# Substitutions in a nanobody against a bacterial DUF1905 protein

The target is a bacterial protein containing a DUF1905 domain, and the sequence shown may be only part of it. The site combines strands, loops and a helical stretch, with charged residues lying among hydrophobic ones.

Target sequence: MNPNYSLARFTAILQKSTEKRGWTYVIWPESASFFGTRARVKVRASAEGEVFEGSFMPLGDGNHKLPLKGNFLELIEKEVGDQVSISILERLDTGPTCDIS

The binder is a 120-residue nanobody (VHH), starting from this sequence: DVQLVESGGGLVQAGGSLGLSCAASGTIFSIYTMGWYRQAPGKQREMVATSNSRGKTYYADSAKGRFTISRDNAKNTVYLQMNSLKPEDTAVYYCNYIIYTGGGDATHYWGQGTQVTVSS

Predicted complex (target, then binder):
């Protein structure tokens, strides 16, 4: 069994868009450099010790956002404004890509 | 990926005891919510017991006081000790793990199941 289950770790403040009906998310600064892409990246990750699958969505500036909302936020007992610890466990969209062309 | 193999099922008389085990492979299971579910013929699969990534356990009302979930993270194994068995406990018992999405949906991943039959 591989004891190394984290590719990267970061902390971020849980945010919601300026519209109160907007999505809840965290931003990972300079994540495009880590991922090597400015495209959407699907991951298996852990937030506050709870494993989940999610997608980093590019923001166009080298950053990605990661939605965390709904019952998942209740599960990890977090709300907007709280700090959330994220561990990246595995990339799930590995395979041939054409996005370098 | 993670693979689940259940064992320990069989035929037992009412009032008896049976221990189920579920060996997991692939990744370290200490970080997943693991559980036992069961499905009797013609019924929906129902939760029996779960153990979350922080070690907290939950039991269905039908299992409280009789069944105990436990896990051995060094062996990547989860157990269900079943005592005071009743004929209504007869079912296929499934081990599972759960992966949440960031939106709070849960995906269940199942083993193939092990039959438990409780005779009167």
């Amino acid at each position: 069994m591989n004891p190394n289950y984290s590719l990267a770790r970061f902390t971020a403040i849980l945010q919601k868009s300026t519209e109160k009906r907007g999505w809840t998310y965290v931003i990972w600064p300079e994540s495009a450099s880590f991922f090597g892409t400015r495209a959407r990246v699907k991951v298996r990750a852990s937030a506050e010790g709870e494993v989940f699958e999610g997608s980093f969505m590019p923001l166009g500036d080298g950053n990605h956002k990661l939605p965390l909302k709904g019952n998942f936020l209740e599960l990890i007992e977090k709300e907007v404004g709280d700090q959330v610890s994220i561990s990246i466990l595995e990339r799930l969209d590995t395979g041939p890509t054409c996005d370098i062309s | 990926d993670v693979q689940l193999v259940e064992s320990g099922g069989g035929l037992v008389q009412a009032g008896g005891s049976l221990g189920l085990s579920c060996a997991a492979s692939g990744t370290i299971f200490s970080i997943y919510t693991m559980g036992w579910y069961r499905q009797a013929p013609g019924k929906q699969r129902e939760m029996v017991a779960t153990s979350n990534s922080r070690g907290k356990t939950y039991y269905a009302d039908s299992a409280k006081g009789r069944f105990t979930i436990s896990r051995d993270n060094a062996k990547n194994t989860v157990y269900l000790q079943m005592n005071s068995l009743k004929p209504e406990d007869t079912a296929v018992y499934y081990c599972n793990y759960i992966i949440y999405t960031g939106g709070g949906d849960a995906t269940h991943y199942w083993g193939q199941g092990t039959q438990v039959t409780v005779s009167s």

Numbering runs sequentially along each chain, without an antibody numbering scheme. The structures and binding effects, however plausible, are all computed and none is measured. Each variant is made from and compared with the baseline, the best design up to that point.

## Leucine in place of Ile99

Is leucine in place of the binder's Ile99 bad news for binding? No, the prediction is neutral.

In CDR3, isoleucine rests against the target's Phe52 and Glu53, while leucine keeps only Glu53. An equally large hydrophobic side chain seems to serve about as well. The baseline keeps isoleucine.

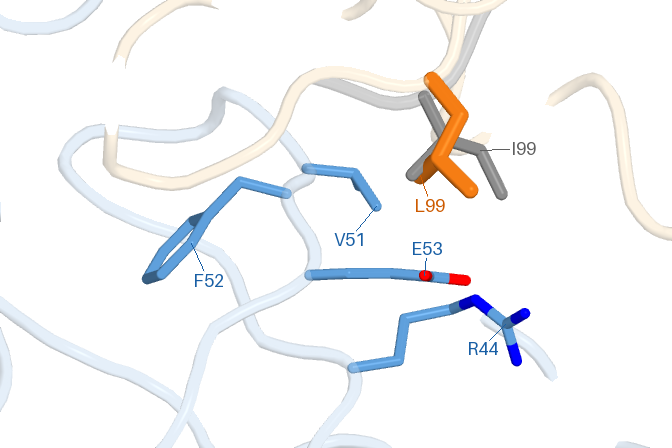
Leucine in place of Ile99 near target Arg44, Val51, Phe52 and Glu53, with the old side chain gray, the new one orange and target residues blue. In every panel, a dashed line is a polar contact in that particular model; a bond that most other predictions lack is treated as absent in the text.

## Threonine in place of Tyr100

What is the expected affinity change with threonine in place of the binder's Tyr100? A decrease.

This CDR3 tyrosine forms backbone-to-backbone hydrogen bonds with the target's Val51 and Glu53 and lies against its Phe72 and Leu75. The variant cannot be placed reliably on the target, perhaps because threonine is too small to cover that hydrophobic patch. Tyrosine stays.

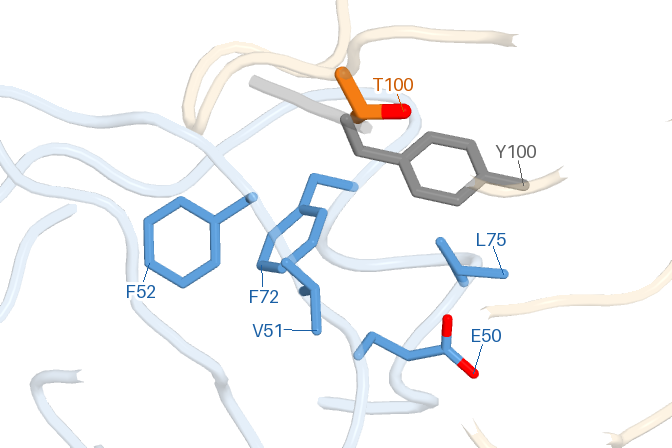
Threonine in place of Tyr100, with target Glu50, Val51, Phe52, Phe72 and Leu75.

## Lysine in place of Tyr32

If you tried lysine in place of the binder's Tyr32, what would you anticipate? A decline in predicted binding.

The CDR1 tyrosine leans on the target's Val51, whereas lysine leaves the binder's position uncertain. A charged side chain may be a poor neighbor for that valine. The baseline is unchanged.

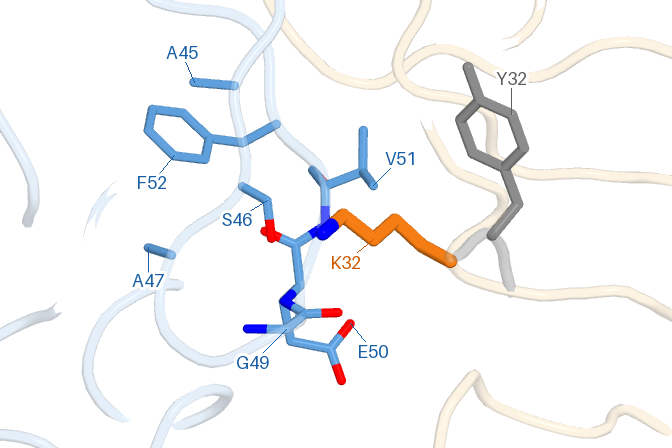
Lysine in place of Tyr32, with the variant laid onto the earlier pose, near target Gly49, Glu50, Val51 and Phe52.

## Leucine in place of Tyr32

Is it true that leucine in place of the binder's Tyr32 leaves binding unaffected? Yes, predicted binding is essentially the same.

Leucine gives up the contact with the target's Val51 and finds no consistent replacement. That contact therefore looks dispensable, which suggests that lysine's trouble goes beyond losing it. Tyrosine remains.

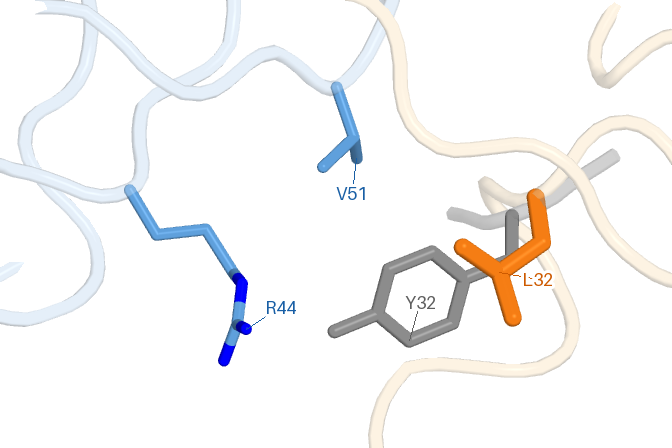
Leucine in place of Tyr32, with target Arg44 and Val51.

## Isoleucine in place of Arg54

Can you tell whether isoleucine in place of the binder's Arg54 damages the interface? It likely does not, as predicted binding benefits.

CDR2 trades a salt bridge with the target's Glu50 for nonpolar contact with its Glu48 and Gly49. Elsewhere, binder Ile31 gains target Leu89, binder Ile99 gains target Val51, and binder Tyr100 gains target Glu50. A closer fit across all three loops may outweigh the ion pair. This variant becomes the baseline.

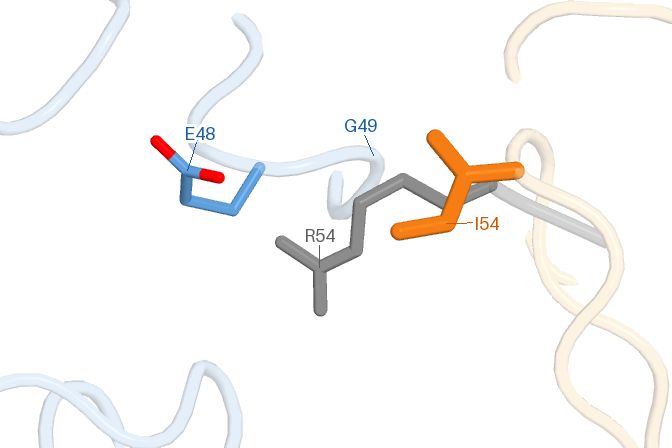
Isoleucine in place of Arg54, with the old binder laid onto the new pose, beside target Glu48 and Gly49.

## Isoleucine in place of Thr101, leucine in place of Gly104

Are isoleucine in place of the binder's Thr101 and leucine in place of its Gly104 bad news? Yes, predicted binding suffers badly.

In CDR3, Thr101 only brushes the target's Phe52, Glu53 and Phe72, and Gly104 its Lys69, Asn71 and Phe72. The variant has no dependable placement. Added bulk may crowd or reshape the loop, though neither substitution can be singled out. Both are dropped.

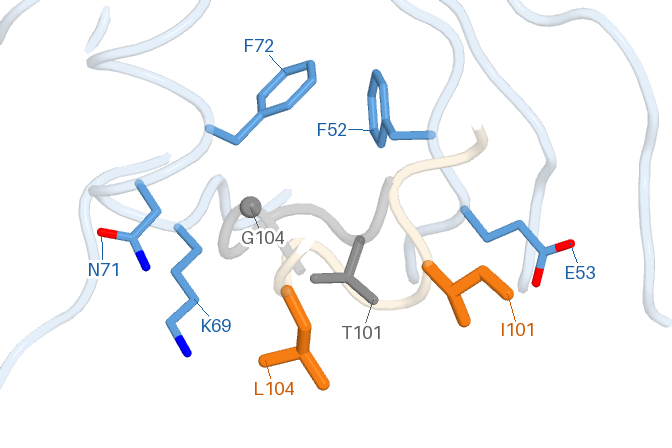
Isoleucine in place of Thr101 and leucine in place of Gly104, with target Phe52, Glu53, Lys69, Asn71 and Phe72.

## Valine in place of Ile31

What affinity change is expected with valine in place of the binder's Ile31? An increase.

Both side chains nestle against the target's Tyr5, Val51 and Leu89, so the contacts do not explain the gain. Valine, one carbon smaller, may simply fit this hydrophobic patch more easily. It joins the baseline in CDR1.

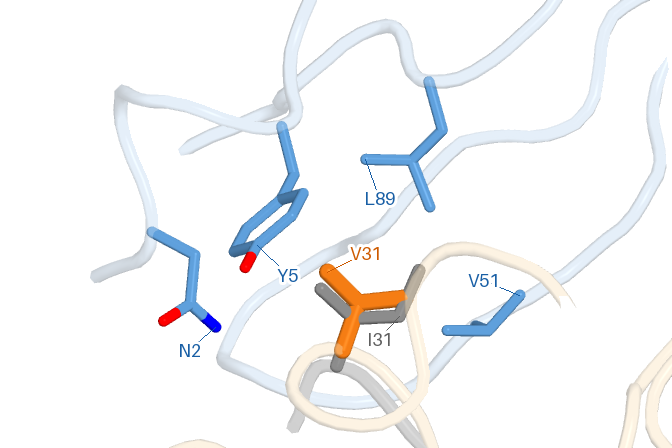
Valine in place of Ile31, with target Asn2, Tyr5, Val51 and Leu89.

## Valine in place of Tyr32

If you tried valine in place of the binder's Tyr32, what would you anticipate? A steep decline in predicted binding.

Valine still meets the target's Val51, and binder Asn52 gains target Glu50, but binder Ile99 loses target Arg44 and Val51. Since leucine is tolerated here, valine's shorter shape, branched close to the backbone, may unsettle the neighboring CDR3. Tyrosine is kept.

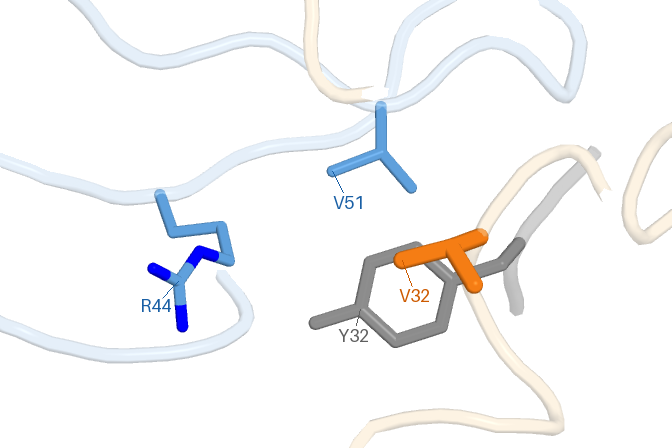
Valine in place of Tyr32, with target Arg44 and Val51.

## Aspartate in place of Tyr100

Is it true that aspartate in place of the binder's Tyr100 leaves binding unaffected? No, predicted binding drops sharply.

Besides its backbone hydrogen bonds, tyrosine now contacts the target's Glu50, Phe52, Phe72 and Leu75. With aspartate, no convincing arrangement emerges. Like threonine it is small, and it also brings negative charge to a largely hydrophobic spot beside a glutamate, a probable mismatch. The baseline stands.

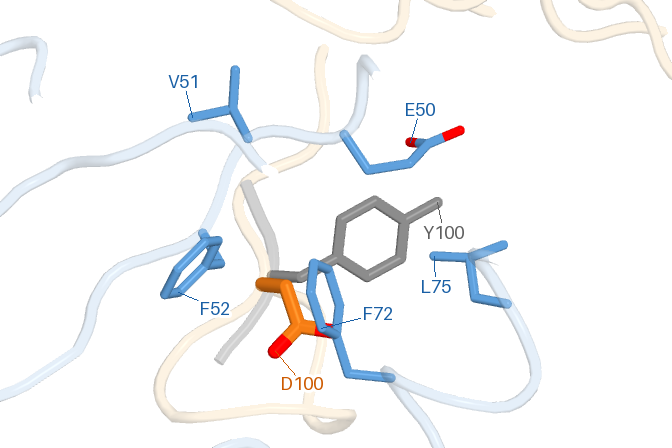
Aspartate in place of Tyr100, with target Glu50, Val51, Phe52, Phe72 and Leu75.

## Valine in place of Ile54 and Ile99

Can you tell whether valine in place of both Ile54 and Ile99 in the binder damages the interface? It likely does, with a large predicted loss.

Position 54 goes from grazing the target's Glu48 and Gly49 to grazing only Gly49. Position 99 keeps the target's Glu53 but loses Arg44, Val51 and Phe52. Binder Tyr32 picks up target Arg44, while binder Ile28 leaves target Tyr5. Shorter side chains may lack the reach, though their separate effects are unknown. Both isoleucines stay.

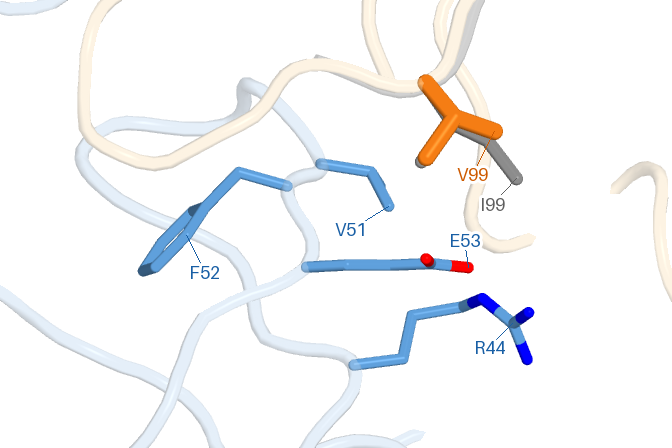
Valine in place of Ile99, with target Arg44, Val51, Phe52 and Glu53.

## Lysine in place of Thr33, glycine in place of Ser53

Are lysine in place of the binder's Thr33 and glycine in place of its Ser53 bad news? No, good news: predicted binding rises.

In CDR1, threonine's hydrogen bond to the target's Glu50 gives way to a salt bridge, with the lysine chain lying along the glutamate. In CDR2, glycine uses its own backbone to keep serine's hydrogen bond to the backbone of target Gly49. Binder Asn52 also settles against target Gly49 and Glu50. Charge pairing and a closer approach could both contribute, and the pair enters the baseline.

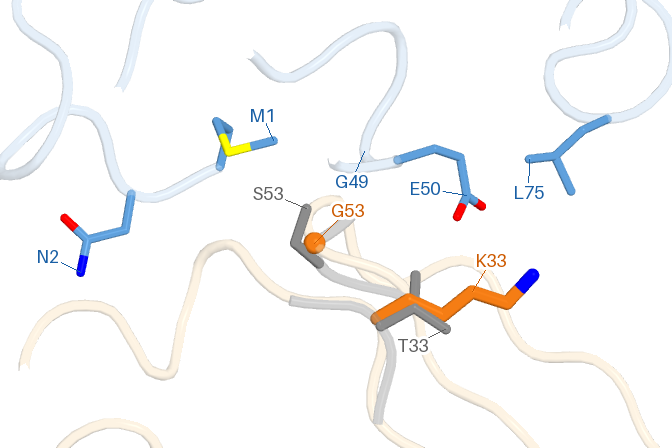
Lysine in place of Thr33 and glycine in place of Ser53, near target Gly49, Glu50 and Leu75.

## Alanine in place of Ile28, aspartate in place of Ile54

What affinity change is expected with alanine in place of the binder's Ile28 and aspartate in place of its Ile54? A large decrease.

Alanine preserves the CDR1 contact with the target's Tyr5. Ile54 sits against the target's Glu48 and Gly49, but aspartate hardly reaches Glu48. Binder Lys33 no longer lies along target Glu50, and binder Asn52 loses its close fit to target Gly49 and Glu50. Repulsion from the acidic loop is plausible, although alanine may share the blame. Neither is kept.

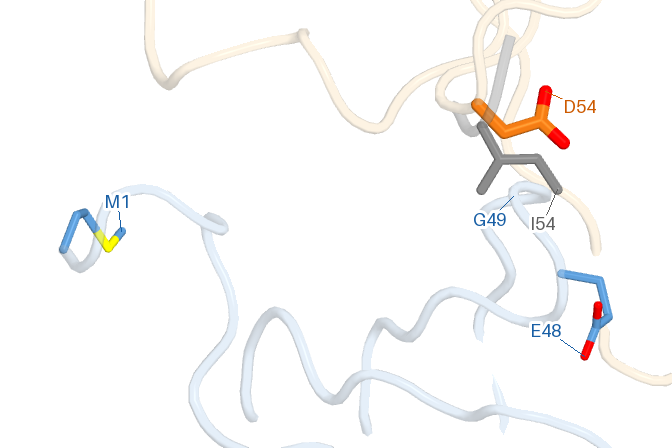
Aspartate in place of Ile54, with target Met1, Glu48 and Gly49.

## Alanine in place of Gly102, glutamate in place of Gly103

If you tried alanine in place of the binder's Gly102 and glutamate in place of its Gly103, what would you anticipate? An improvement in predicted binding.

The CDR3 backbone keeps its hydrogen bonds, from position 102 to the target's Glu53 and Lys69 and from 103 to its Asn71 and Phe72. Glutamate adds side-chain contact with target Lys69, whose charge is complementary, though no salt bridge appears. Replacing two glycines may also steady the loop. Both substitutions pass into the baseline, their individual shares unknown.

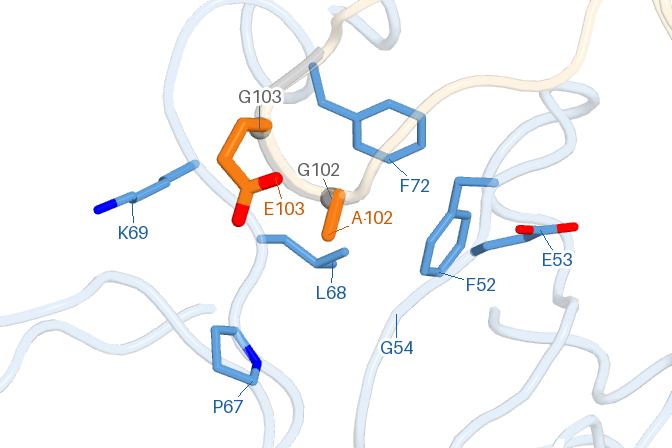
Alanine in place of Gly102 and glutamate in place of Gly103, near target Phe52, Glu53, Lys69 and Phe72.

## Serine in place of Gly53, histidine in place of Tyr100

Is it true that serine in place of the binder's Gly53 and histidine in place of its Tyr100 leave binding unaffected? No, predicted binding falls a long way.

Serine still hydrogen-bonds to the backbone of target Gly49. Histidine keeps tyrosine's backbone bonds and hydrophobic neighbors but misses target Glu50. Binder Lys33 loses its snug fit to that glutamate, and binder Asn52 loses a hydrogen bond to the backbone of target Glu48 and contact with target Gly49. Either substitution could be loosening the grip on this loop. The baseline is unchanged.

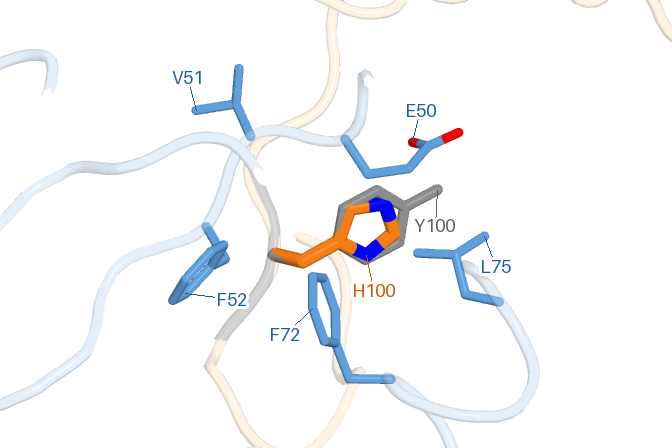
Histidine in place of Tyr100, with target Glu50, Val51, Phe52, Phe72 and Leu75.

## Isoleucine in place of Tyr100

Can you tell whether isoleucine in place of the binder's Tyr100 damages the interface? It likely does, and predicted binding suffers greatly.

Isoleucine retains the backbone bonds and the target's Phe52, Phe72 and Leu75, but not Glu50. Binder Gly104 gains a backbone hydrogen bond to target Asn71. However, binder Val31 loses target Val51, binder Ile99 loses target Phe52, and binder Ala102 loses its backbone bond to target Glu53. Hydrophobicity alone seems insufficient without tyrosine's size and shape, so tyrosine stays.

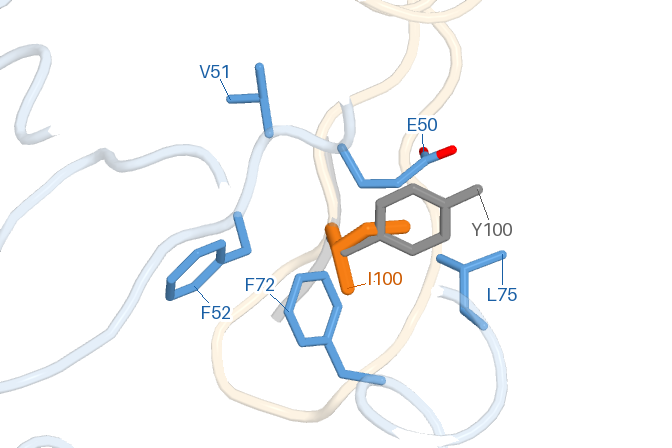
Isoleucine in place of Tyr100, with target Glu50, Val51, Phe52, Phe72 and Leu75.

## Tyrosine in place of Ser30, tryptophan in place of Tyr32

Are tyrosine in place of the binder's Ser30 and tryptophan in place of its Tyr32 bad news? Yes, predicted binding suffers.

In CDR1, serine merely skims the target's Tyr5, while tyrosine presses against Tyr5 and Pro3 and hydrogen-bonds to the Pro3 backbone. Tryptophan adds target Arg44 to the Val51 contact, and binder Ile28 gains target Leu89. Binder Asn52 loses its bond to the backbone of target Glu48. With so much gained, the contacts do not readily explain the decline. The pair is set aside.

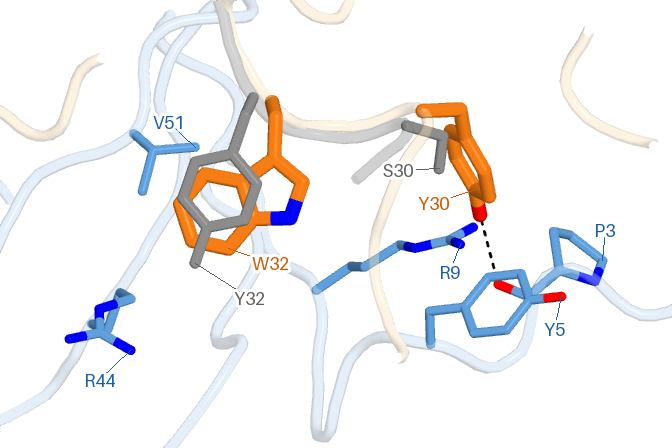
Tyrosine in place of Ser30 and tryptophan in place of Tyr32, near target Pro3, Tyr5, Arg44 and Val51.

## Serine in place of Thr101

What affinity change is expected with serine in place of the binder's Thr101? None to speak of.

Both residues make only glancing contact with the target's Phe52, Glu53 and Phe72, so threonine's methyl group probably matters little. Binder Glu103 loses its backbone bond to target Asn71 at no evident cost. The baseline keeps threonine.

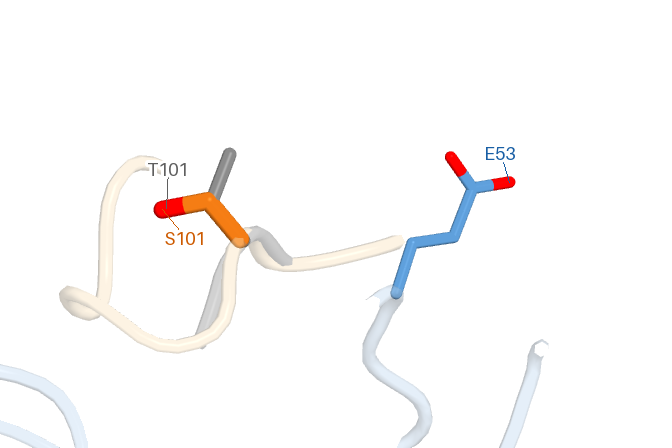
Serine in place of Thr101, beside target Glu53.

## What this target wants from a binder

The best design carries Val31, Lys33, Gly53, Ile54, Ala102 and Glu103. It is predicted to bind far better than the starting nanobody, with a confidently modelled interface.

Final sequence: DVQLVESGGGLVQAGGSLGLSCAASGTIFSVYKMGWYRQAPGKQREMVATSNGIGKTYYADSAKGRFTISRDNAKNTVYLQMNSLKPEDTAVYYCNYIIYTAEGDATHYWGQGTQVTVSS

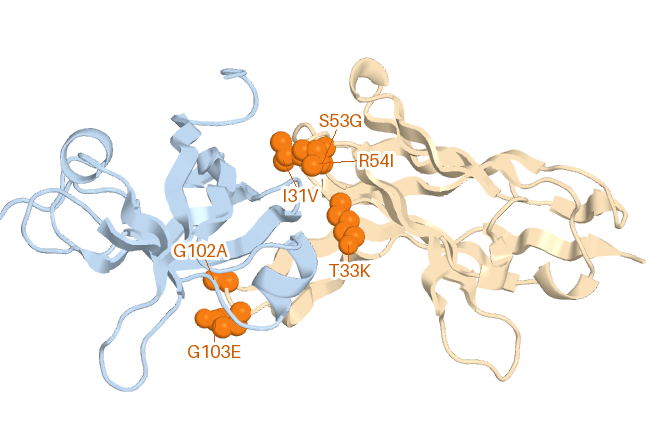
The whole final complex, with the target pale blue, the binder pale orange and side chains that differ from the start as orange spheres.

The predictions favor a CDR3 whose backbone hydrogen-bonds to the target's Val51, Glu53, Lys69, Asn71 and Phe72. Its apparent anchor is Tyr100, spanning the target's Glu50, Phe52, Phe72 and Leu75, and every variant replacing it fares worse. Binder position 99 suits isoleucine or, on the starting design, leucine. Position 101 accepts threonine or serine, and Ala102 with Glu103 outperforms two glycines.

In CDR1, the predictions favor valine at 31 against the target's Tyr5, Val51 and Leu89, and tyrosine at 32, where leucine is tolerated. Around the target's acidic Glu48 to Glu50 stretch, they favor binder Lys33 together with Gly53, and a hydrophobic isoleucine at 54. Binder Asn52 adds hydrogen bonds there, and binder Lys56 forms a salt bridge with target Glu77, though no variant tests either.

The predictions weigh against smaller side chains at binder position 100 and against lysine or valine at 32. They also disfavor several combinations: added bulk at 101 and 104, larger aromatics at 30 and 32, valines at 54 and 99, and aspartate at 54 with alanine at 28.